# Fitting a nanobody around a loop leucine

Just past the end of a helix, this target presents a leucine, an oily side chain set among glutamates and other polar neighbors. The target is an archaeal NusB/RsmB/TIM44 domain-containing protein, possibly just one domain of it, and the binder is a nanobody of 118 residues. The structures and binding effects here may be plausible, but all are computed predictions, not measurements.

Target sequence: MNDEDLVRILTNAGLAQFGDSLLNFAYSIALTETTGRPRGTKVQDKILADAAARAGLRKRLPRRVGRGDVANSLEALLGHVWLQKMITLEEIVSCLRLESPDHSKNFSILAEVALSKLRKQS

Starting nanobody: QVQLQESGGGLVQAGGSLRLSCAASGTISSFDFLGWYRQAPGKERELVAGIVTSTIIVYADSVKSRFTISRDNAKNTVYLQMNSLKPEDTAVYYCAAKRFTVTGEDYWGQGTQVTVSS

Structure prediction before any mutation:
Amino acid sequence: MNDEDLVRILTNAGLAQFGDSLLNFAYSIALTETTGRPRGTKVQDKILADAAARAGLRKRLPRRVGRGDVANSLEALLGHVWLQKMITLEEIVSCLRLESPDHSKNFSILAEVALSKLRKQS
Amino acid sequence: QVQLQESGGGLVQAGGSLRLSCAASGTISSFDFLGWYRQAPGKERELVAGIVTSTIIVYADSVKSRFTISRDNAKNTVYLQMNSLKPEDTAVYYCAAKRFTVTGEDYWGQGTQVTVSS
């Protein structure tokens, strides 16, 4: 995977929309399992943007992007990797349950796992 | 069944160092996560350092550059080198090993006390 291909993934709106649904579902599973009660929720852009930045995705994006674009890059990354069968839902949920008070840390770990899987494809 | 046993905790002066060891009763290379958590009195357990999918190393922001996680697969042992210790590092430190499966397999040690005096 070269840098140009990665940027195309990170800026793909369709992948971000799909990844948004995927991550909200996985996060809801993680919360349900952690609390023992059914929970449905959405991941806030602030959490995803911070996680994306910690994983180095912000540096790959155009300079004048907003927080929503940074959050979308993580969603697009996970959407792509999942659609390519490189990661399972169970792996995503397991990363989100690594029990950090800072939820953006768990998402940053997930982003690094996804990037690692892309590198192994080359 | 995998059993984890921590060692190397104790009392140390601020600025000092400790090395924690976590001995596993089985093969550690099969785990998707190997790591250290800590819990201070009155606080929630937090992730300190981890090795994810064999290659990705993560640290809590508060310990980054001061702590180093490592492993020795031949000895089935995970280590935490803790340098430049501060009183706020005082906690019980737990070793954890996890498999990312449908049922989830989480294994925890009993914990080892680390106390950093000023």
């Amino acid at each position: 995977m070269n840098d140009e291909d990665l940027v195309r993934i990170l800026t793909n709106a369709g992948l971000a929309q799909f990844g948004d649904s995927l991550l909200n579902f996985a996060y809801s599973i993680a919360l349900t399992e952690t609390t023992g009660r059914p929970r449905g929720t959405k991941v806030q852009d602030k959490i995803l943007a911070d996680a994306a930045a910690r994983a180095g995705l912000r540096k790959r994006l155009p300079r004048r992007v907003g927080r929503g674009d940074v959050a979308n890059s993580l969603e697009a990354l996970l959407g792509h990797v999942w659609l390519q069968k490189m990661i399972t839902l169970e792996e995503i949920v397991s990363c989100l349950r690594l029990e950090s008070p800072d939820h953006s840390k768990n998402f940053s770990i997930l982003a690094e796992v996804a990037l690692s899987k892309l590198r192994k494809q080359s | 069944q995998v059993q984890l046993q921590e060692s190397g905790g104790g009392l140390v002066q601020a600025g000092g160092s400790l090395r924690l060891s976590c001995a596993a009763s089985g093969t550690i290379s099969s785990f998707d996560f190997l790591g250290w958590y800590r819990q201070a009195p009155g606080k929630e357990r937090e992730l300190v350092a981890g090795i994810v999918t064999s290659t990705i190393i993560v640290y809590a922001d508060s310990v980054k550059s001061r702590f180093t996680i490592s492993r020795d697969n031949a000895k089935n042992t995970v280590y935490l080198q803790m340098n430049s210790l501060k009183p706020e590092d005082t906690a019980v430190y737990y070793c954890a090993a996890k498999r990312f499966t449908v049922t989830g397999e989480d294994y925890w040690g009993q914990g080892t006390q680390v106390t950093v005096s000023s």

Residues are numbered sequentially along each chain, not by an antibody scheme. In the starting model, the nanobody's CDR1 and CDR3 loops gather around that leucine, the target's Leu98, while CDR2 lies along a target helix bearing Ile109 and Val113. Each design makes one replacement in the best nanobody so far.

## Design 1: Thr101 to Phe

The binder's Thr101, in CDR3, only grazes the target's Glu90 and Ser94. With Phe here, predicted binding suffers badly. The model no longer places the nanobody reliably, perhaps because a large, oily ring fits poorly against this polar stretch of helix.

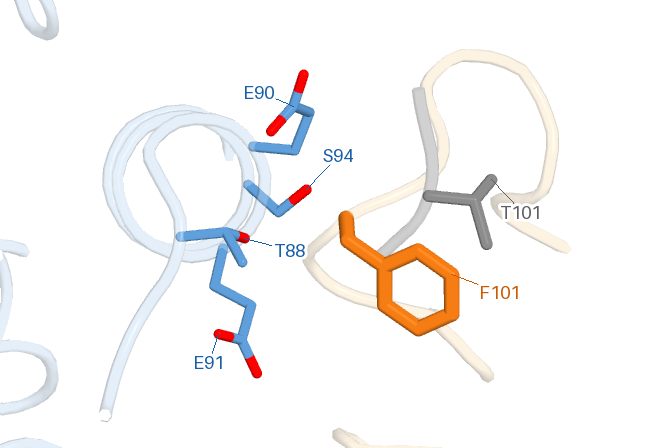
Thr101 to Phe near the target's Glu90 and Ser94, with the old side chain gray, the new one orange and target residues blue. Each close-up shows one of several predicted models, with close polar atoms joined by dashes; a bond that most other predictions lack is treated as absent in the text.

## Design 2: Phe100 to Leu

Next door, the binder's Phe100 rests against the target's Glu91, Ser94 and Leu98. With Leu, computed binding is worse, and the docking becomes uncertain. Leucine is still hydrophobic, but probably cannot span those residues as a flat ring does.

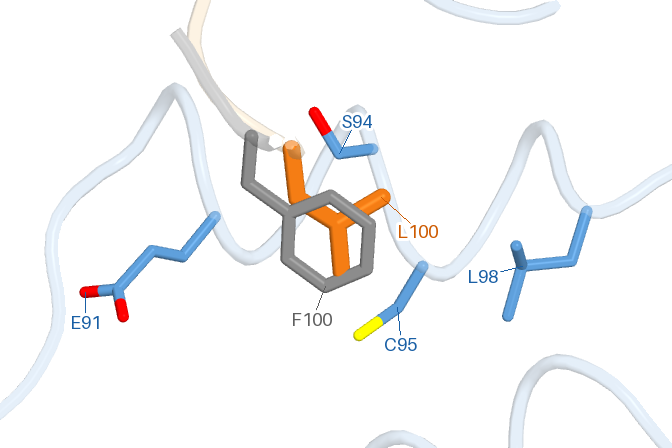
Phe100 to Leu, laid onto the earlier pose beside the target's Glu91, Ser94 and Leu98.

## Design 3: Phe100 to Asn

The same ring, lying across the target's Glu91, Ser94 and Leu98, now becomes a small amide. This is likely to be very detrimental to binding, and no dependable arrangement emerges. Asparagine seems to give up both the ring's reach and its nonpolar surface.

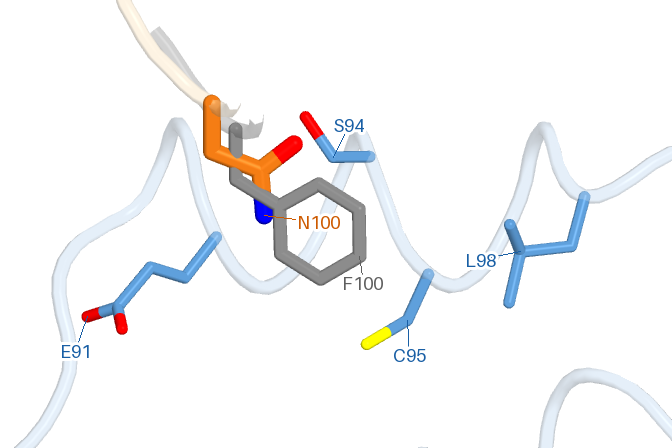
Phe100 to Asn, superimposed on the earlier pose with the target's Glu91, Ser94 and Leu98.

## Design 4: Phe33 to Leu

The binder's Phe33, in CDR1, leans on the target's Leu98. Should it become Leu, recognition is predicted to stay about the same. The new side chain only brushes Leu98, which suggests that a lighter hydrophobic touch suffices here. The starting design stays in place.

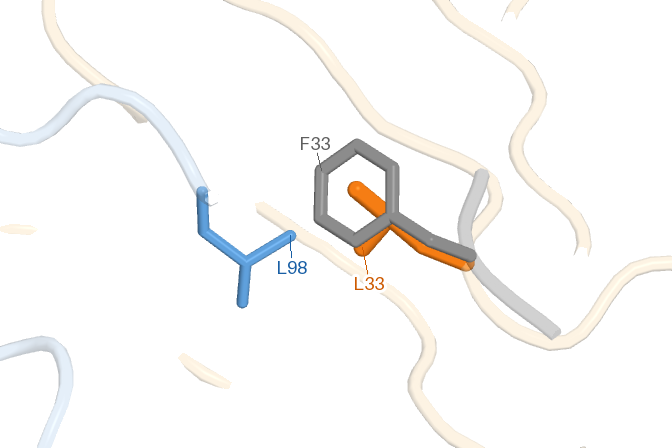
Phe33 to Leu beside the target's Leu98.

## Design 5: Phe33 to Asn

Another replacement takes the binder's Phe33 off the target's Leu98, this time for a polar residue. Modelled binding suffers greatly, and the complex has no clear geometry. Asn is close to Leu in size, so polarity is the likely problem: an amide gains little by leaving water to face a hydrocarbon.

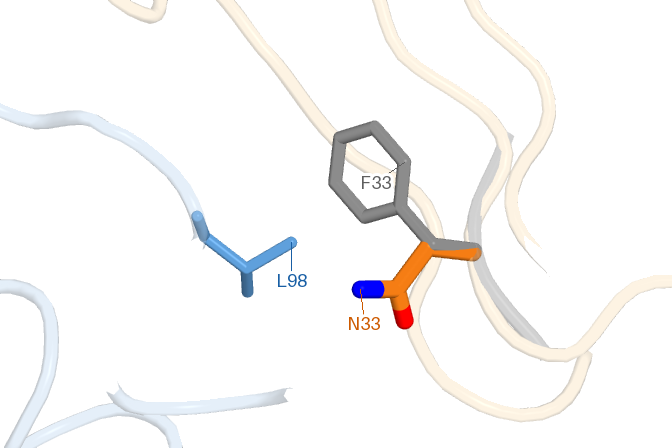
Phe33 to Asn, set onto the earlier pose next to the target's Leu98.

## Design 6: Lys98 to Met

The binder's Lys98, in CDR3, lies against the target's Leu98 (the shared number is a coincidence). With Met, expected binding is far worse, and the nanobody's position is in doubt. Methionine should suit a leucine, so that contact does not explain the loss. The lysine's charge may matter to the loop or to the acidic surface nearby.

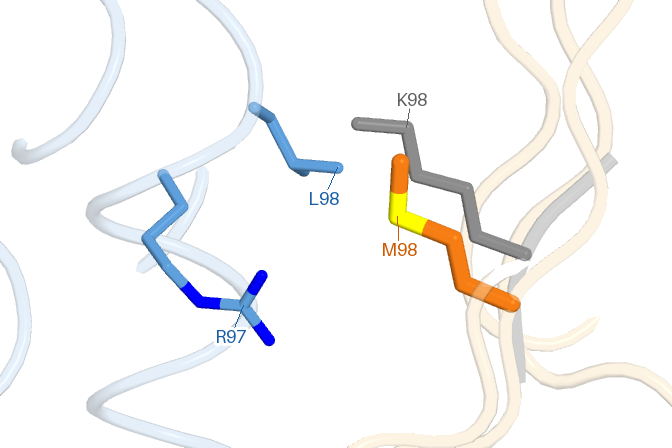
Lys98 to Met near the target's Arg97 and Leu98.

## Design 7: Phe100 to Tyr

This replacement adds a hydroxyl to the binder ring that covers the target's Glu91, Ser94 and Leu98. It is predicted to be strongly detrimental, leaving no trustworthy binding mode. The ring's tip may have no room for an extra atom, or no hydrogen-bond partner for it.

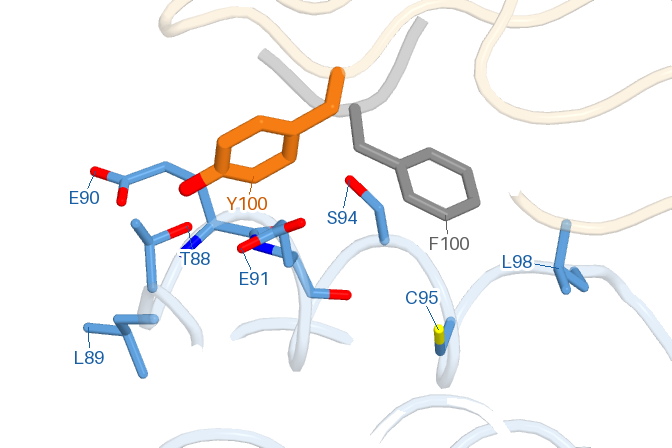
Phe100 to Tyr, overlaid on the earlier pose among target residues including Glu91, Ser94 and Leu98.

## Design 8: Gly104 to Tyr

The binder's Gly104, in CDR3, makes no lasting contact with the target. Should it become Tyr, predicted recognition deteriorates sharply, and the model cannot settle on a placement. No lost contact accounts for this. Glycine may allow a backbone turn the loop needs, or the ring may simply get in the way.

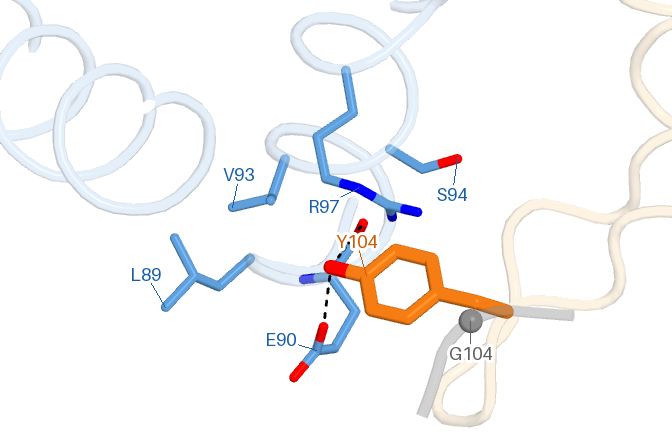
Gly104 to Tyr near the target's Glu90, Val93, Ser94 and Arg97.

## Design 9: Ile56 to Ser

Over in CDR2, the binder's Ile56 sits against the target's Glu112 and Val113. With Ser, computed binding suffers heavily, and the docking is unreliable. A small polar side chain probably fails to cover the valine and the hydrocarbon stem of the glutamate.

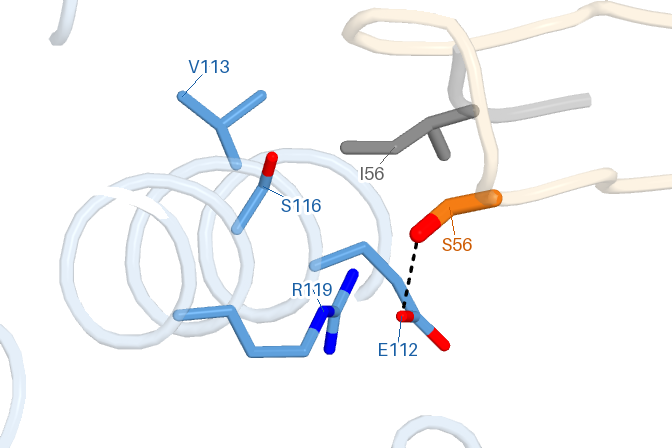
Ile56 to Ser beside the target's Glu112, Val113 and Ser116.

## Design 10: Ile56 to Phe

Here the binder's Ile56, in contact with the target's Glu112 and Val113, becomes aromatic. Predicted binding is much worse, with no convincing fit between the proteins. Hydrophobicity alone is apparently not enough, and the ring may be too bulky to lie against the helix.

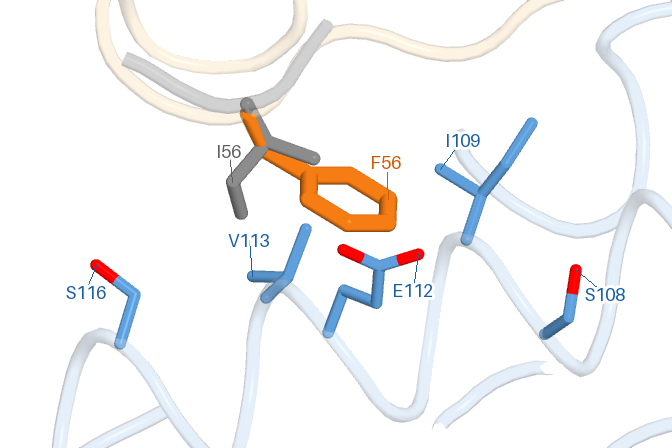
Ile56 to Phe, placed on the earlier pose alongside the target's Ile109, Glu112 and Val113.

## Design 11: Glu105 to Lys

The binder's Glu105, in CDR3, has no persistent partner on the target. Reversing its charge is likely to be beneficial for binding, and this becomes the best design so far. The new lysine has no regular partner either, so direct contacts do not explain the gain. One possibility is longer-range electrostatics, since the site carries several glutamates. The binder's Lys105 is carried forward.

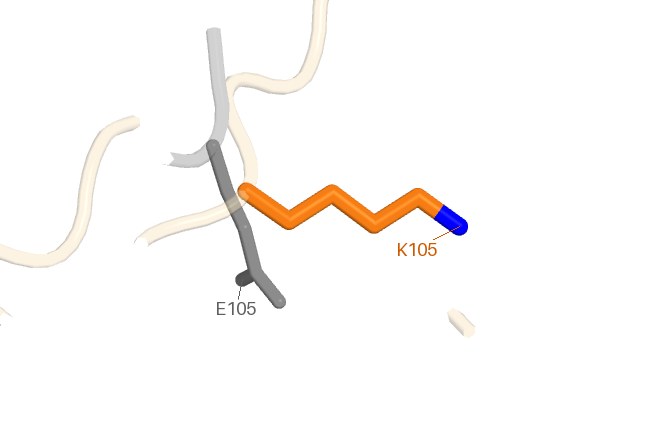
Glu105 to Lys, with no target residue close enough to be drawn.

## Design 12: Tyr59 to Arg

The binder's Tyr59, in CDR2, makes a backbone hydrogen bond to the target's own Lys105. Should it become Arg, recognition is expected to deteriorate greatly. The hydrogen bond survives, so the contacts leave this unexplained. The tyrosine may support the nanobody's fold, or extra positive charge may be unwelcome toward the target's Lys105 and Arg54.

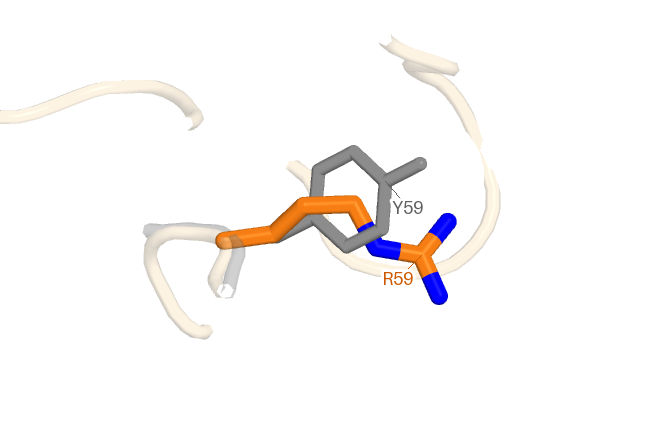
Tyr59 to Arg, with no target residue near enough to appear.

## Design 13: Phe33 to Tyr

The binder's Phe33 ring, which rests on the target's Leu98, gains a hydroxyl. Predicted binding suffers severely, and the nanobody's orientation is unresolved. Since Leu is tolerated while Asn and Tyr are not, this position seems to need a wholly nonpolar side chain.

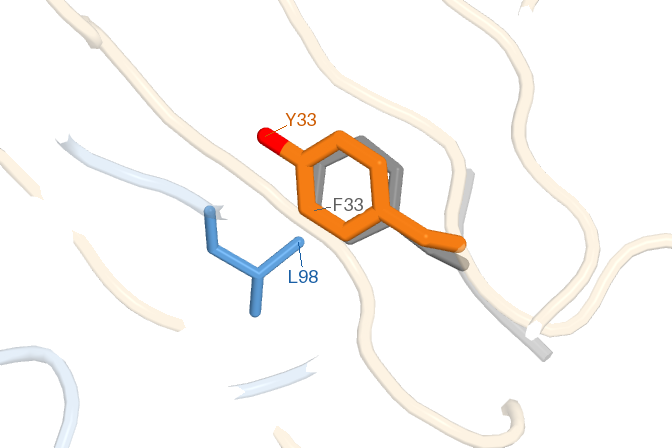
Phe33 to Tyr next to the target's Leu98.

## Design 14: Val52 to Ala

The binder's Val52, in CDR2, presses on the target's Ile109. With Ala, modelled binding is far worse, and no arrangement is well supported. Removing two methyl groups probably opens a gap at a hydrophobic contact.

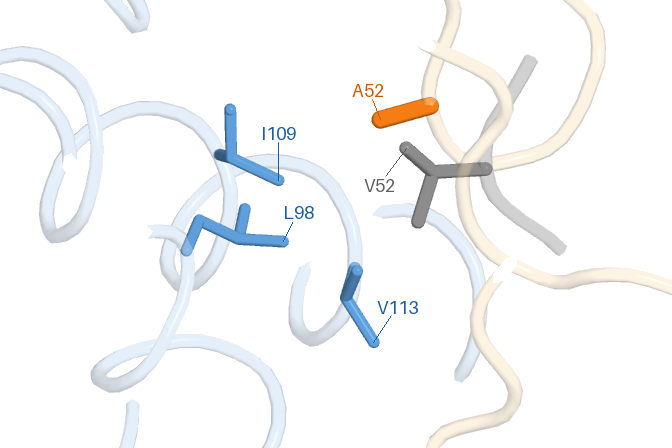
Val52 to Ala near the target's Leu98, Ile109 and Val113.

## Design 15: Phe100 to Ala

This replacement cuts the binder's Phe100, which spans the target's Glu91, Ser94 and Leu98, down to a methyl group. It is expected to be highly detrimental, and the docking is again doubtful. Leu, Asn, Tyr and Ala all fall short, Leu by the least, suggesting that both the shape and the nonpolar character of Phe count.

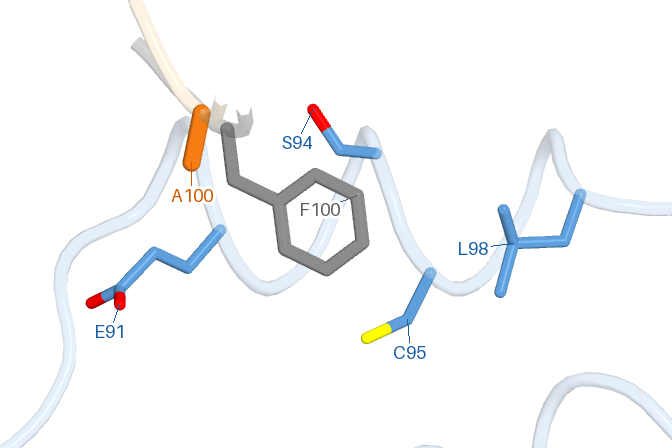
Phe100 to Ala, mapped onto the earlier pose by the target's Glu91, Ser94 and Leu98.

## Design 16: Ile56 to Val

The binder's Ile56, against the target's Glu112 and Val113, is shortened by one carbon. With Val, predicted recognition improves greatly over the best design so far, and the replacement is kept.

Val56 retains both contacts. In addition, the binder's Val52 now reaches the target's Val113, and the binder's Thr55 forms a hydrogen bond with the target's Ser116. A slightly smaller branched side chain plausibly lets CDR2 settle closer to the helix, where Ser offers too little nonpolar surface and Phe too much bulk.

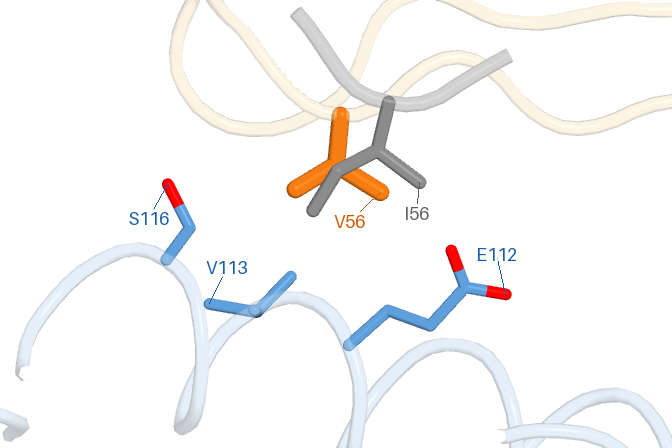
Ile56 to Val beside the target's Glu112, Val113 and Ser116.

## What this target wants from a binder

The best design overall combines Glu105 to Lys with Ile56 to Val. It is predicted to bind far better than the starting nanobody, and its interface is modelled with confidence.

Final nanobody: QVQLQESGGGLVQAGGSLRLSCAASGTISSFDFLGWYRQAPGKERELVAGIVTSTVIVYADSVKSRFTISRDNAKNTVYLQMNSLKPEDTAVYYCAAKRFTVTGKDYWGQGTQVTVSS

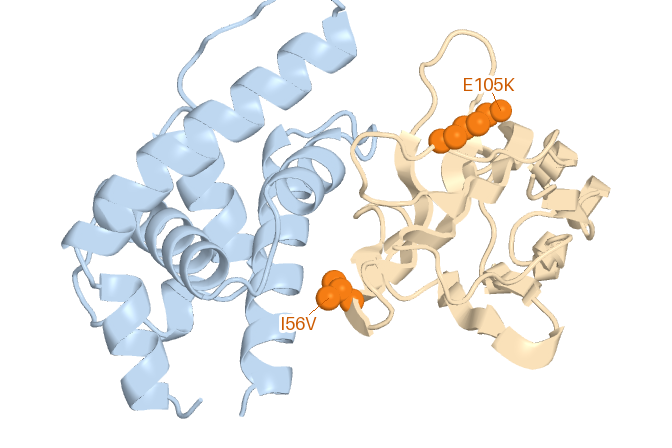
The whole final complex, with the target pale blue, the binder pale orange and the side chains that differ from the start as orange spheres.

Around the target's Leu98, the predictions favor nonpolar cover: Phe at binder position 100, and Phe or Leu at 33. The binder's Tyr37 also touches Leu98 and hydrogen-bonds to its backbone. Along the helix bearing the target's Ile109 and Val113, they favor compact, branched side chains, with Val at binder positions 52 and 56 and Thr55 reaching the target's Ser116.

At the edges of the final model, the binder's Asp61 forms a salt bridge with the target's Arg54, and the binder's Val102 and Trp108 meet the target's Glu90 and Glu99, respectively. These positions were never varied, so their importance is untested.

The predictions also favor Lys over Glu at binder position 105, and keeping the binder's Tyr59 and Lys98, although contacts explain none of these preferences. They argue against polar groups at binder positions 33 and 100, even a single hydroxyl, against large rings at 56, 101 and 104, and against trimming 52, 56 or 100 to a very small side chain.